The most distinctive residue at this site is an arginine on a strand of the target, a positive charge with a phenylalanine and a methionine close by. Any binder that settles here has to satisfy that charge and cover the greasy surface around it. The target is a C-type lysozyme inhibitor domain-containing protein from Betaproteobacteria, and the sequence shown may be one domain of it.

Target sequence: MKKTVLSLLAFALAACASVPEGMQKETPMNRVHYRCASGEQIEVRYFPLQGVAVLVREGRTLELQQQVSASGFWYSNGPTSLRGKGQQLTLEIGRMVPIQCEASDD

The binder is an 82-residue minibinder built from four helices.

Starting binder sequence: SPAEAFYELLRRYAPEYAEEYLREYRRMRRAGPPDNPAALPPEVRRRYRRVASRIAHKLAEIGNPEADQLLALILRARKLLR

Computed backbone of the complex, before any changes:
Amino acid sequence: MKKTVLSLLAFALAACASVPEGMQKETPMNRVHYRCASGEQIEVRYFPLQGVAVLVREGRTLELQQQVSASGFWYSNGPTSLRGKGQQLTLEIGRMVPIQCEASDD
Amino acid sequence: SPAEAFYELLRRYAPEYAEEYLREYRRMRRAGPPDNPAALPPEVRRRYRRVASRIAHKLAEIGNPEADQLLALILRARKLLR
């Protein structure tokens, strides 16, 4: 709780001066479910304007930052990466064999 | 109002920050907000980004539509402070 005055100043600036329409309009966000070749199902929530993807896997969440990509999309936090194009997603975790996933309706 | 809506979402999903947000919001109303967040010192902006990241993590784990709306706002604020 130390330094919360400065923290609240930053959020007050964002709420009052910079992003009032965000409270009235929904910011674009895409939620996609994937079925992976491992048999695993995962969810990704994409925040394209903010350059963030949230990966939900094994009951945990990870925030991943958008990276520059020549084709499709790429999000990473270093050890964990999502690379994709269209309905295809490759999940890369550390040194493990990459996991191929496909968007599903479920 | 937008400030009240933000306070209500904050109270619901990150309550440890809500009362301090309200106090700072009222103080800024009386004194006027700073014109430009990018003009804050780099050390101050880094501190704010760290707090924004903690709130973002909490909201991302909740994951319902209301929490995601607040998450989008927090992520935008953090981006503006880079």

The arginine is the target's R45, and the phenylalanine and methionine are F47 and M29. In the starting design, binder residue D68 on helix 4 forms salt bridges with R45 and with a second target arginine, R31. Further along the same helix, binder L71, A72 and L75 cover F47, R78 pairs with the target's E63, and K79 hydrogen-bonds to the backbone of L49. Helix 3 adds A60, whose backbone hydrogen-bonds to R45, while F6 on helix 1 rests against A15.

Structures and binding effects here are all computed, none measured. Each mutant below is built on the working design, the best sequence so far by prediction, and its substitutions are kept only if it is predicted to bind better.

The first mutant is R12K/M28V/D68N. For this variant, predicted affinity for the target stays about level with the working design, so the starting sequence is kept. On helix 4, D68 loses its negative charge, and with it both salt bridges; N68 touches only M29. On helix 2, V28 still meets L9 but no longer reaches A12, and residue 12 has no steady contact in either form. Meanwhile the binder's E61 gains hydrogen bonds to T61, which may offset the lost charge pairing.

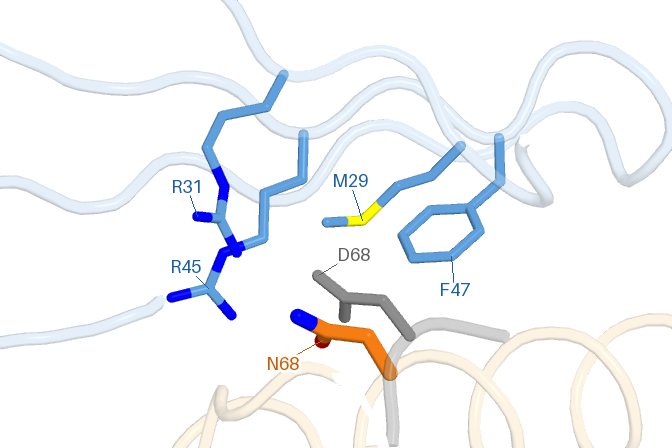
Binder substitution D68N near target residues M29, R31, R45 and F47, with the old side chain in gray, the new one in orange and the target in blue. The close-ups each come from a single predicted structure, whose polar contacts are dashed; the text follows the consensus of the predictions, so the two can differ.

The next mutant, D35N/D68N/L81M, repeats the change at 68 in different company. Per the model, it probably boosts affinity for the target, and all three substitutions enter the working design. N68 again gives up the salt bridges, but here it hydrogen-bonds to R45 and stays against M29. An uncharged polar side chain can still satisfy an arginine, which may be part of the gain. N35, in a loop, only grazes F11, and M81 loses a faint contact with A10. Since D68N also sits in the level mutant before this one, it can't be given the credit alone.

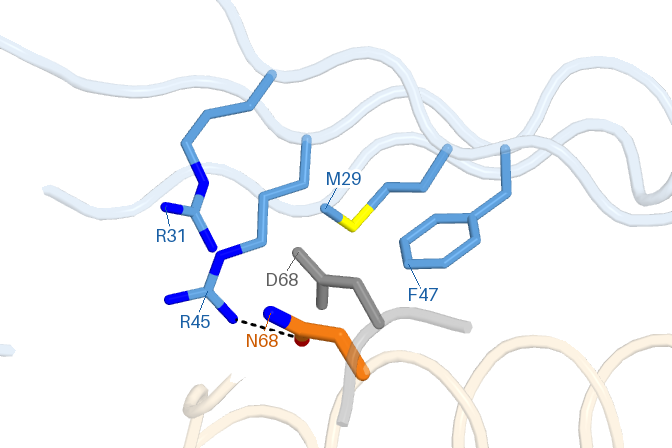
Binder substitution D68N, here alongside D35N and L81M, near target residues M29, R31, R45 and F47.

Next comes R26Q/M28V/R76M. After these substitutions, the predicted affinity for the target is higher, and the working design takes on all three. The clearest change is on helix 4, where R76 sits against A15 and M76 instead lies against L49 and Q50. A flexible, uncharged side chain probably suits the leucine there better than a charged one. On helix 2, Q26 and V28 each lose a slight contact, with V5 and L8 respectively. The three arrive together, so R76M is a likely contributor and not a proven one.

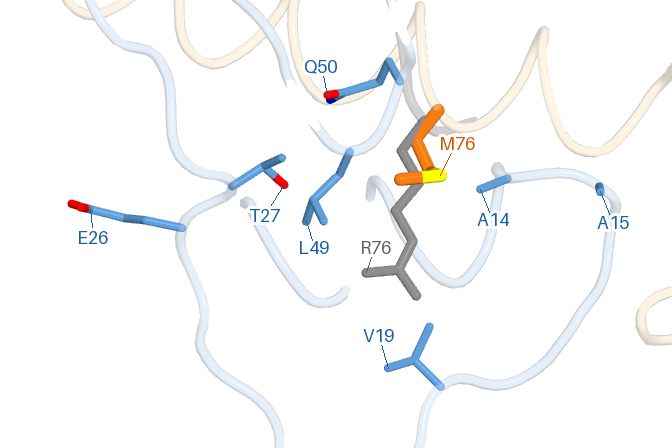
Binder substitution R76M near target residues A14, A15, V19, E26, T27, L49 and Q50.

The mutant E4D/N35A/L70M makes small changes on helix 1, in a loop and on helix 4. Its predicted affinity decreases relative to the working design, which stays as it is. D4 touches nothing steadily, just like E4. A35 loses the light contact N35 has with A15, and M70 gains a light one with L13. Elsewhere the binder picks up contacts: E20 with L6, E24 with S7, V28 with A10. These contacts don't explain the fall.

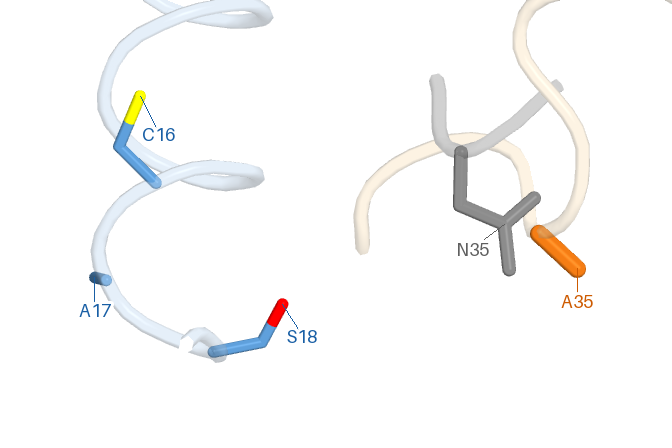
Binder substitution N35A near target residues C16, A17 and S18.

Y7N/Y21P/L75P places proline in two helices. For this variant, predicted affinity falls a long way below the working design, and nothing is carried forward. Y7 and Y21 make only light contacts, with L9 and L13, but L75 is central, covering F47, Q50 and V52. The model can no longer place the mutant on the target with confidence. Proline disrupts helices, so the likeliest inference is damage to the binder's own fold, though the set doesn't show which substitution matters most.

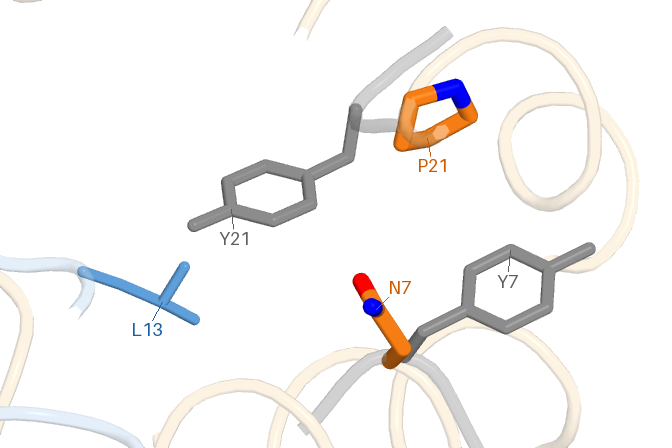
Binder substitutions Y21P and Y7N near target residue L13, with the variant laid onto the earlier design's pose.

A56F/H57Y/L70K enlarges two neighbors on helix 3 and puts a charge on helix 4. Per the model, the set probably lowers affinity for the target, and by a large margin; the working design is unchanged. F56 gains contact with V54 and E63, where A56 only brushes E63. Y57 lightly touches T61 and E63, and K70, like L70, has no steady partner. More contact thus comes with a much poorer prediction, perhaps because the bulky ring disturbs the fit around it.

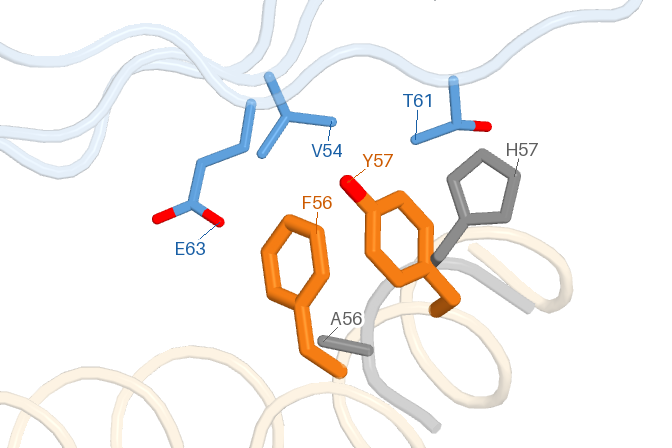
Binder substitutions A56F and H57Y near target residues V54, T61 and E63.

In A5W/Y48F/N68A, the substitution that meets the target is N68A. Predicted affinity for this mutant decreases relative to the working design, which is kept. A68 has no polar group in its side chain, so the hydrogen bond to R45 disappears, and only slight contact with M29 and F47 remains. That loss plausibly matters, even though A60 gains contact with V54. Residues 5 and 48 have no steady contact before or after, so any effect they have isn't visible at the interface.

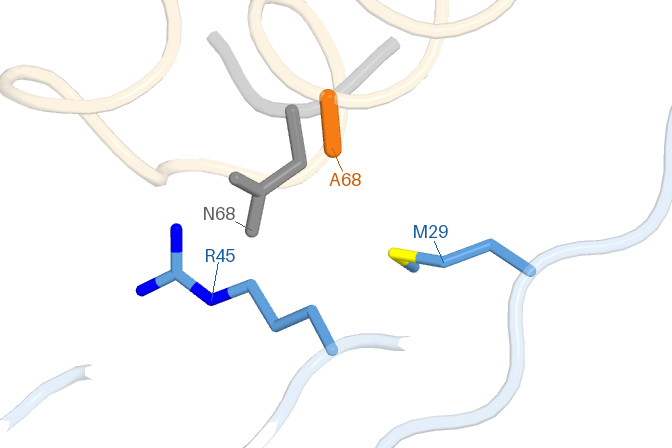
Binder substitution N68A near target residues M29 and R45.

F6Y/Y48F/R78I changes helices 1, 3 and 4. After these substitutions, the predicted affinity for the target is lower, and the working design stands. F6 rests against L13, whereas Y6 finds no steady partner. R78 has a salt bridge with E63, and I78, with no charge, can't replace it. H57 does pick up a hydrogen bond to E63, but this may not make up for the lost charge pair. The two losses occur together, so their shares can't be separated.

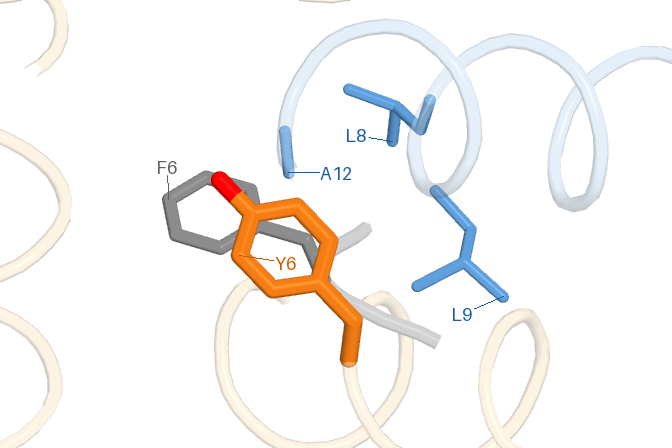
Binder substitution F6Y near target residues L8, L9 and A12, with the old binder laid onto the new pose.

N36Q/P37S/A72L pairs two loop changes with a larger residue on helix 4. For this variant, predicted affinity falls far below the working design, so none of it is kept. N36 and P37 have no steady contact to lose. A72 does: it sits against T27 and F47, and its backbone hydrogen-bonds to Q50. The model finds no reliable placement for the mutant. Leucine is much bulkier than alanine and may not fit so close to the target, although the loop changes could contribute.

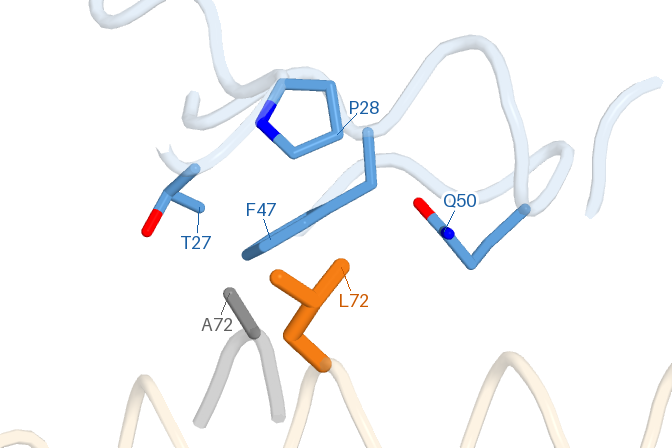
Binder substitution A72L near target residues T27, P28, F47 and Q50.

S1Y/G63L/L71V touches the first residue, a loop and helix 4. Per the model, it probably lowers affinity for the target substantially, and the working design doesn't change. V71 still rests against F47, as L71 does. L63 brushes R31, E43 and R45, where G63 only brushes R45. Y25 and H57 gain hydrogen bonds, to S7 and E63, while K79 loses its contact with Q50. So large a drop isn't accounted for by these contacts.

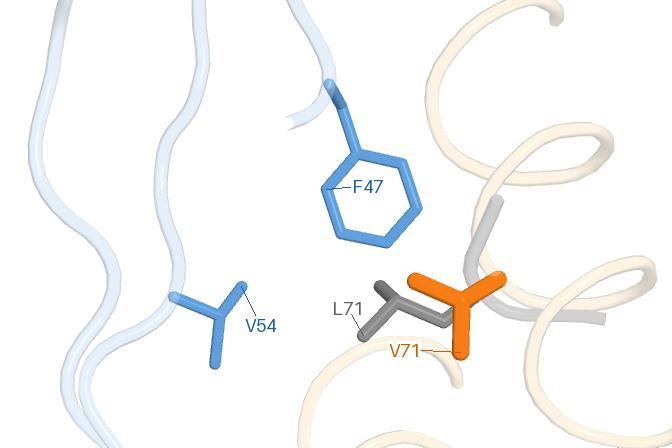
Binder substitution L71V near target residues F47 and V54.

A18W/H57A/R78K includes a swap of one positive charge for another. Predicted affinity decreases relative to the working design, which remains in place. K78 keeps the salt bridge with E63. A57 touches T61 as lightly as H57 does, and W18, like A18, meets nothing steadily. L75 even gains contact with E63, and R82 a hydrogen bond to Q65. The interface offers no clear reason for the result, and the set can't say whether lysine itself is at fault.

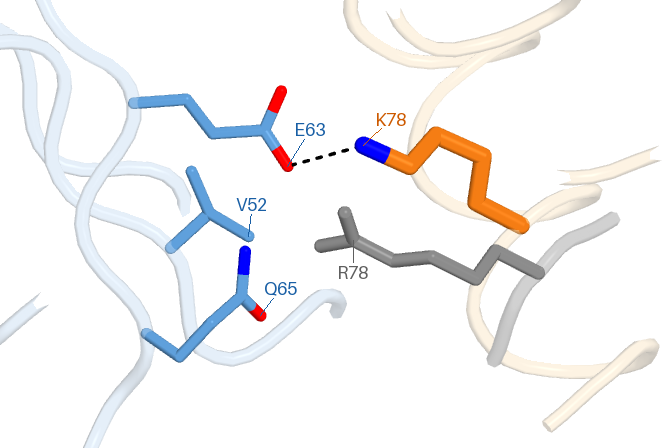
Binder substitution R78K near target residues V52, E63 and Q65.

A3P/Y7F/M76I tests a branched side chain at 76. After these substitutions, the predicted affinity for the target is about the same, and the working design is retained. M76 lies against L49 and Q50; I76 keeps Q50 but trades L49 for T27. Both side chains are uncharged and greasy, which may be why the change is tolerated. On helix 1, P3 moves from light contact with L9 and L13 to a firmer one with S18, and F7 loses the slight touch Y7 has on L9.

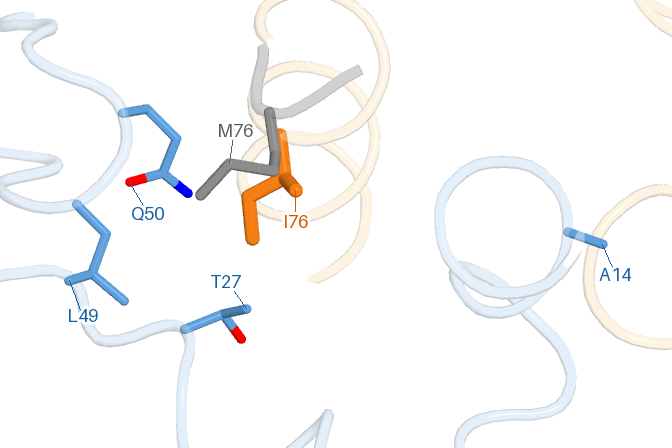
Binder substitution M76I near target residues A14, T27, L49 and Q50.

L75M/R78K/K79N alters three contact residues on helix 4 at once. For this variant, predicted affinity falls far below the working design, which is kept. M75 leaves F47 and Q50 for E63 and Q65, holding on to V52. K78 has no salt bridge here, only a light touch on Q65. N79, shorter and uncharged, loses the hydrogen bond to the backbone of L49. N68 also loses M29. With so many anchors gone together, a large drop is unsurprising, but no single substitution can be blamed.

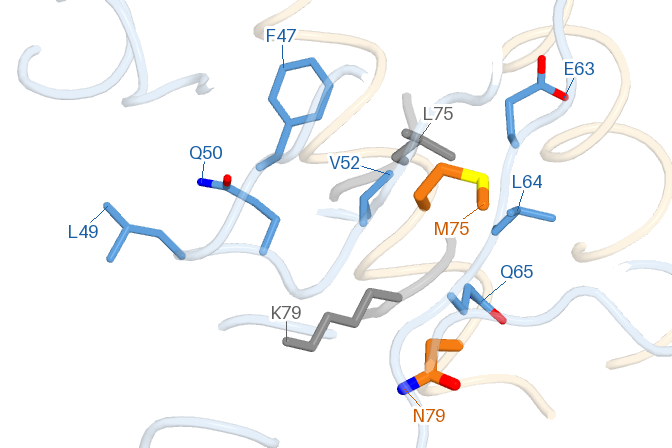
Binder substitutions L75M and K79N near target residues F47, L49, Q50, V52, E63, L64 and Q65.

A60V/L73I/L80Q changes one residue on helix 3 and two on helix 4. Per the model, it probably lowers affinity for the target, and the working design is unaltered. V60 gains contact with V54, but the backbone hydrogen bond from residue 60 to R45 is gone. I73 reaches M23, while Q80 loses the contact L80 has with A15. The whole binder sits differently on the target. Polar glutamine is a poor match for alanine, which may contribute alongside the lost bond to R45.

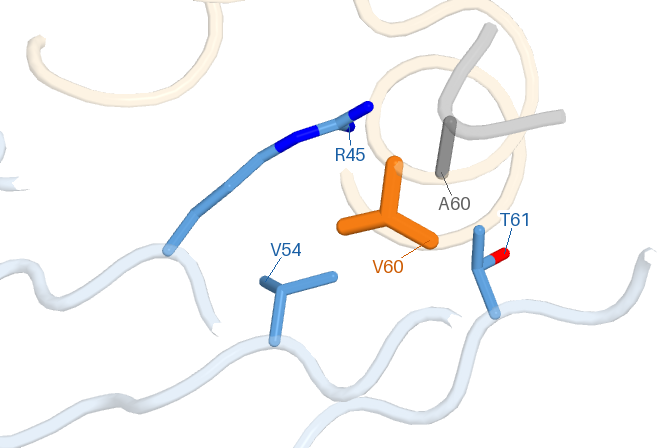
Binder substitution A60V near target residues R45, V54 and T61.

L9Q/P34S/A72V puts a mid-sized side chain at 72. Predicted affinity for this mutant roughly matches the working design, so no change is made. V72 keeps its contact with F47 and its backbone hydrogen bond to Q50, and exchanges T27 for P28. Valine is smaller than leucine, which may be why it is accommodated here when A72L, in other company, is not. S34 gains contact with F11, and residue 9 has no steady partner in either form.

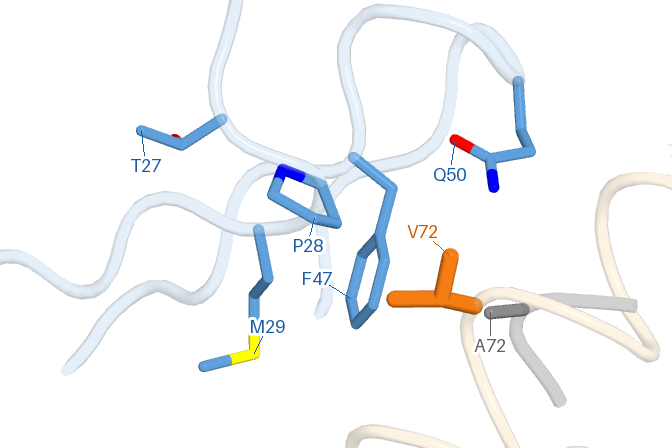
Binder substitution A72V near target residues T27, P28, M29, F47 and Q50.

F6W/L9I/Y48I keeps greasy or aromatic side chains throughout. After these substitutions, the predicted affinity for the target is lower, and the working design is unchanged. W6 still rests against L13, as F6 does, and I48 gains contact with L8. I9 has no steady partner, and neither does L9. On contacts alone the mutant looks no poorer, so the cause of the drop stays open.

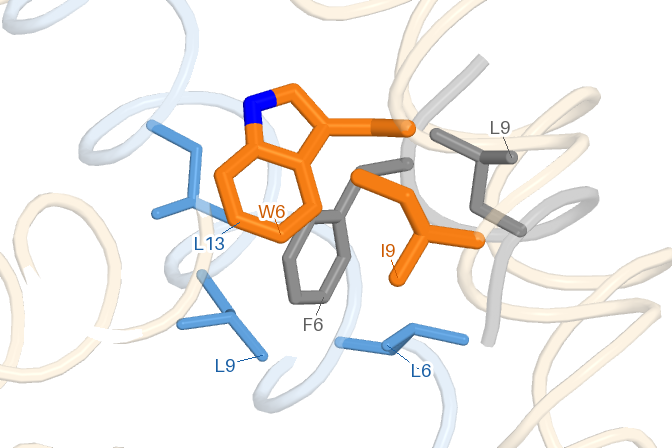
Binder substitutions F6W and L9I near target residues L6, L9 and L13.

A3L/F6V/G63F shrinks one contact and enlarges another. For this variant, predicted affinity falls relative to the working design, which is kept. V6 is smaller than F6 and loses L13, and L3 loses its light touches on L9 and L13. F63, in the loop after helix 3, gains contact with R45 and V56. The new aromatic contact evidently doesn't compensate in the model, and the weakened helix 1 side may be part of the reason.

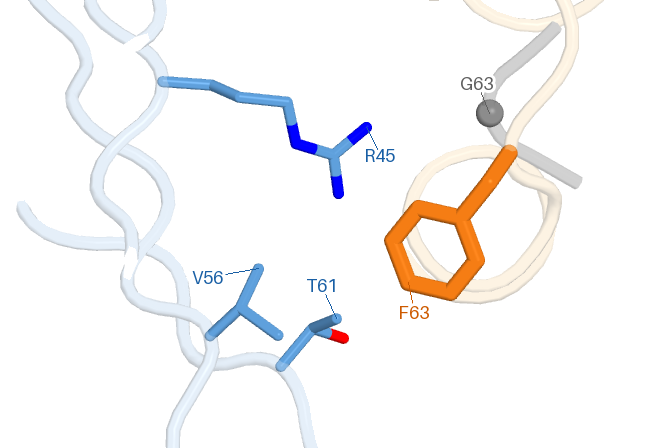
Binder substitution G63F near target residues R45, V56 and T61, with the old binder laid onto the new pose.

N68W/Q69L/A77M places three larger or greasier side chains on helix 4. Per the model, it probably lowers affinity for the target by a wide margin, and the working design stays. W68 lies against M29, R31 and R45, more neighbors than N68 has, but the hydrogen bond to R45 is lost. L69 and M77 give up slight contacts with K25 and A15. Broad contact may not replace a polar partner for the arginine, though the other two substitutions could also be harmful.

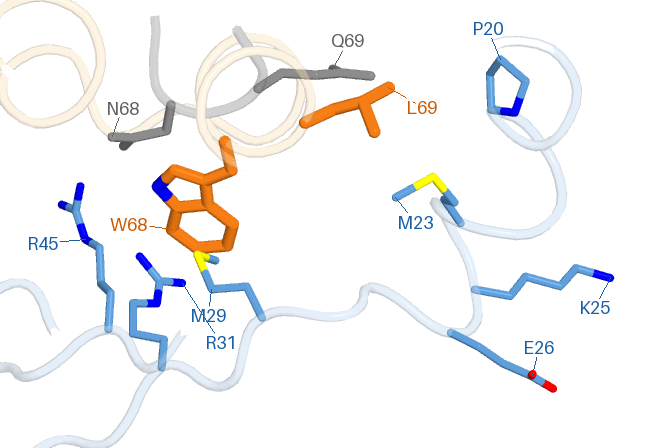
Binder substitutions N68W and Q69L near target residues P20, M23, K25, E26, M29, R31 and R45.

H57L/A60F/M81Q alters two positions on helix 3 and one near the end of helix 4. Predicted affinity decreases greatly relative to the working design, and none of the substitutions is adopted. The model no longer places the binder reliably. H57 only brushes T61 and M81 meets nothing steadily, but the backbone of A60 hydrogen-bonds to R45. A phenylalanine there is far larger than alanine and may block that close approach, an inference the combined set can't confirm.

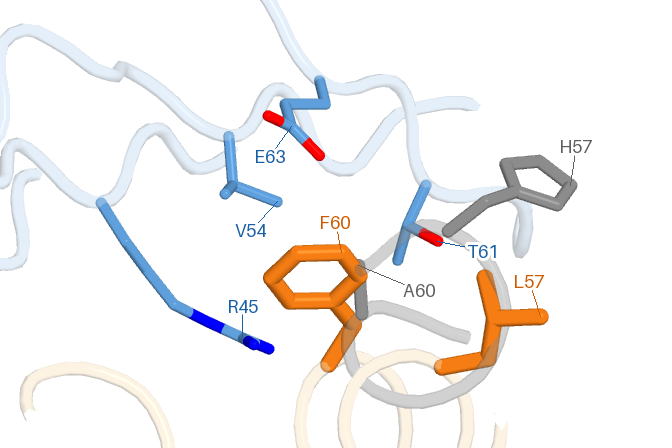
Binder substitutions A60F and H57L near target residues R45, V54, T61 and E63.

The working design that remains is the best of the series, and it is predicted to bind better than the starting sequence. It carries six substitutions: R26Q, M28V, D35N, D68N, R76M and L81M.

Final binder sequence: SPAEAFYELLRRYAPEYAEEYLREYQRVRRAGPPNNPAALPPEVRRRYRRVASRIAHKLAEIGNPEANQLLALILMARKLMR

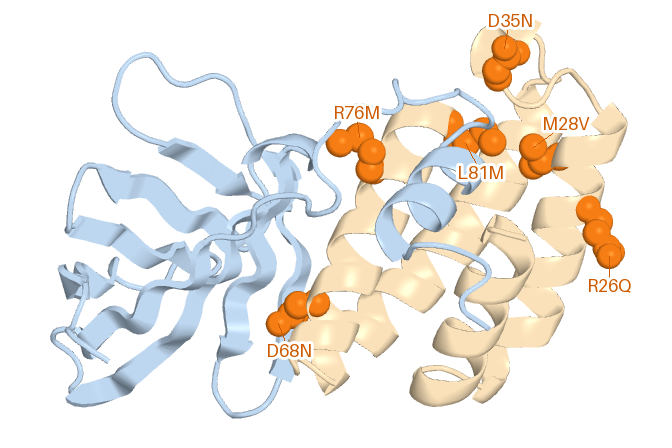
The whole final complex, with the target in pale blue, the binder in pale orange and the side chains that differ from the start as orange spheres.

What this target wants, as far as the predictions go, is one well-fitted helix with support from two others. Helix 4 carries most of the interface. At its start, position 68 favors a compact polar side chain that can hydrogen-bond to R45: asparagine is in the final design, while the mutants with alanine or tryptophan there lose ground. Next to it, 71 and 75 supply leucines against F47, and every mutant that changes either one falls far behind. Position 72 needs to stay small, since valine is tolerated but the leucine mutant fails badly. Position 76 suits an uncharged, greasy side chain, with methionine and isoleucine about equal.

Farther along, 78 favors arginine opposite E63. Isoleucine loses the salt bridge, and both lysine mutants fall, even the one that keeps it. Lysine at 79 reaches the backbone of L49, and leucine at 80 covers A15; each is changed only once, in a losing set.

On the supporting helices, phenylalanine at 6 outlasts tyrosine, tryptophan and valine, and alanine at 60 keeps its backbone close to R45 where valine and phenylalanine don't. The things to avoid are proline within the helices, bulk at 60 and 72, and trading the polar contact with R45 for greasy surface. Extra contacts alone are a poor guide, as several mutants gain them and still drop. Because the substitutions were tested in groups, these remain preferences of the model, and the firmest are those that recur in different company.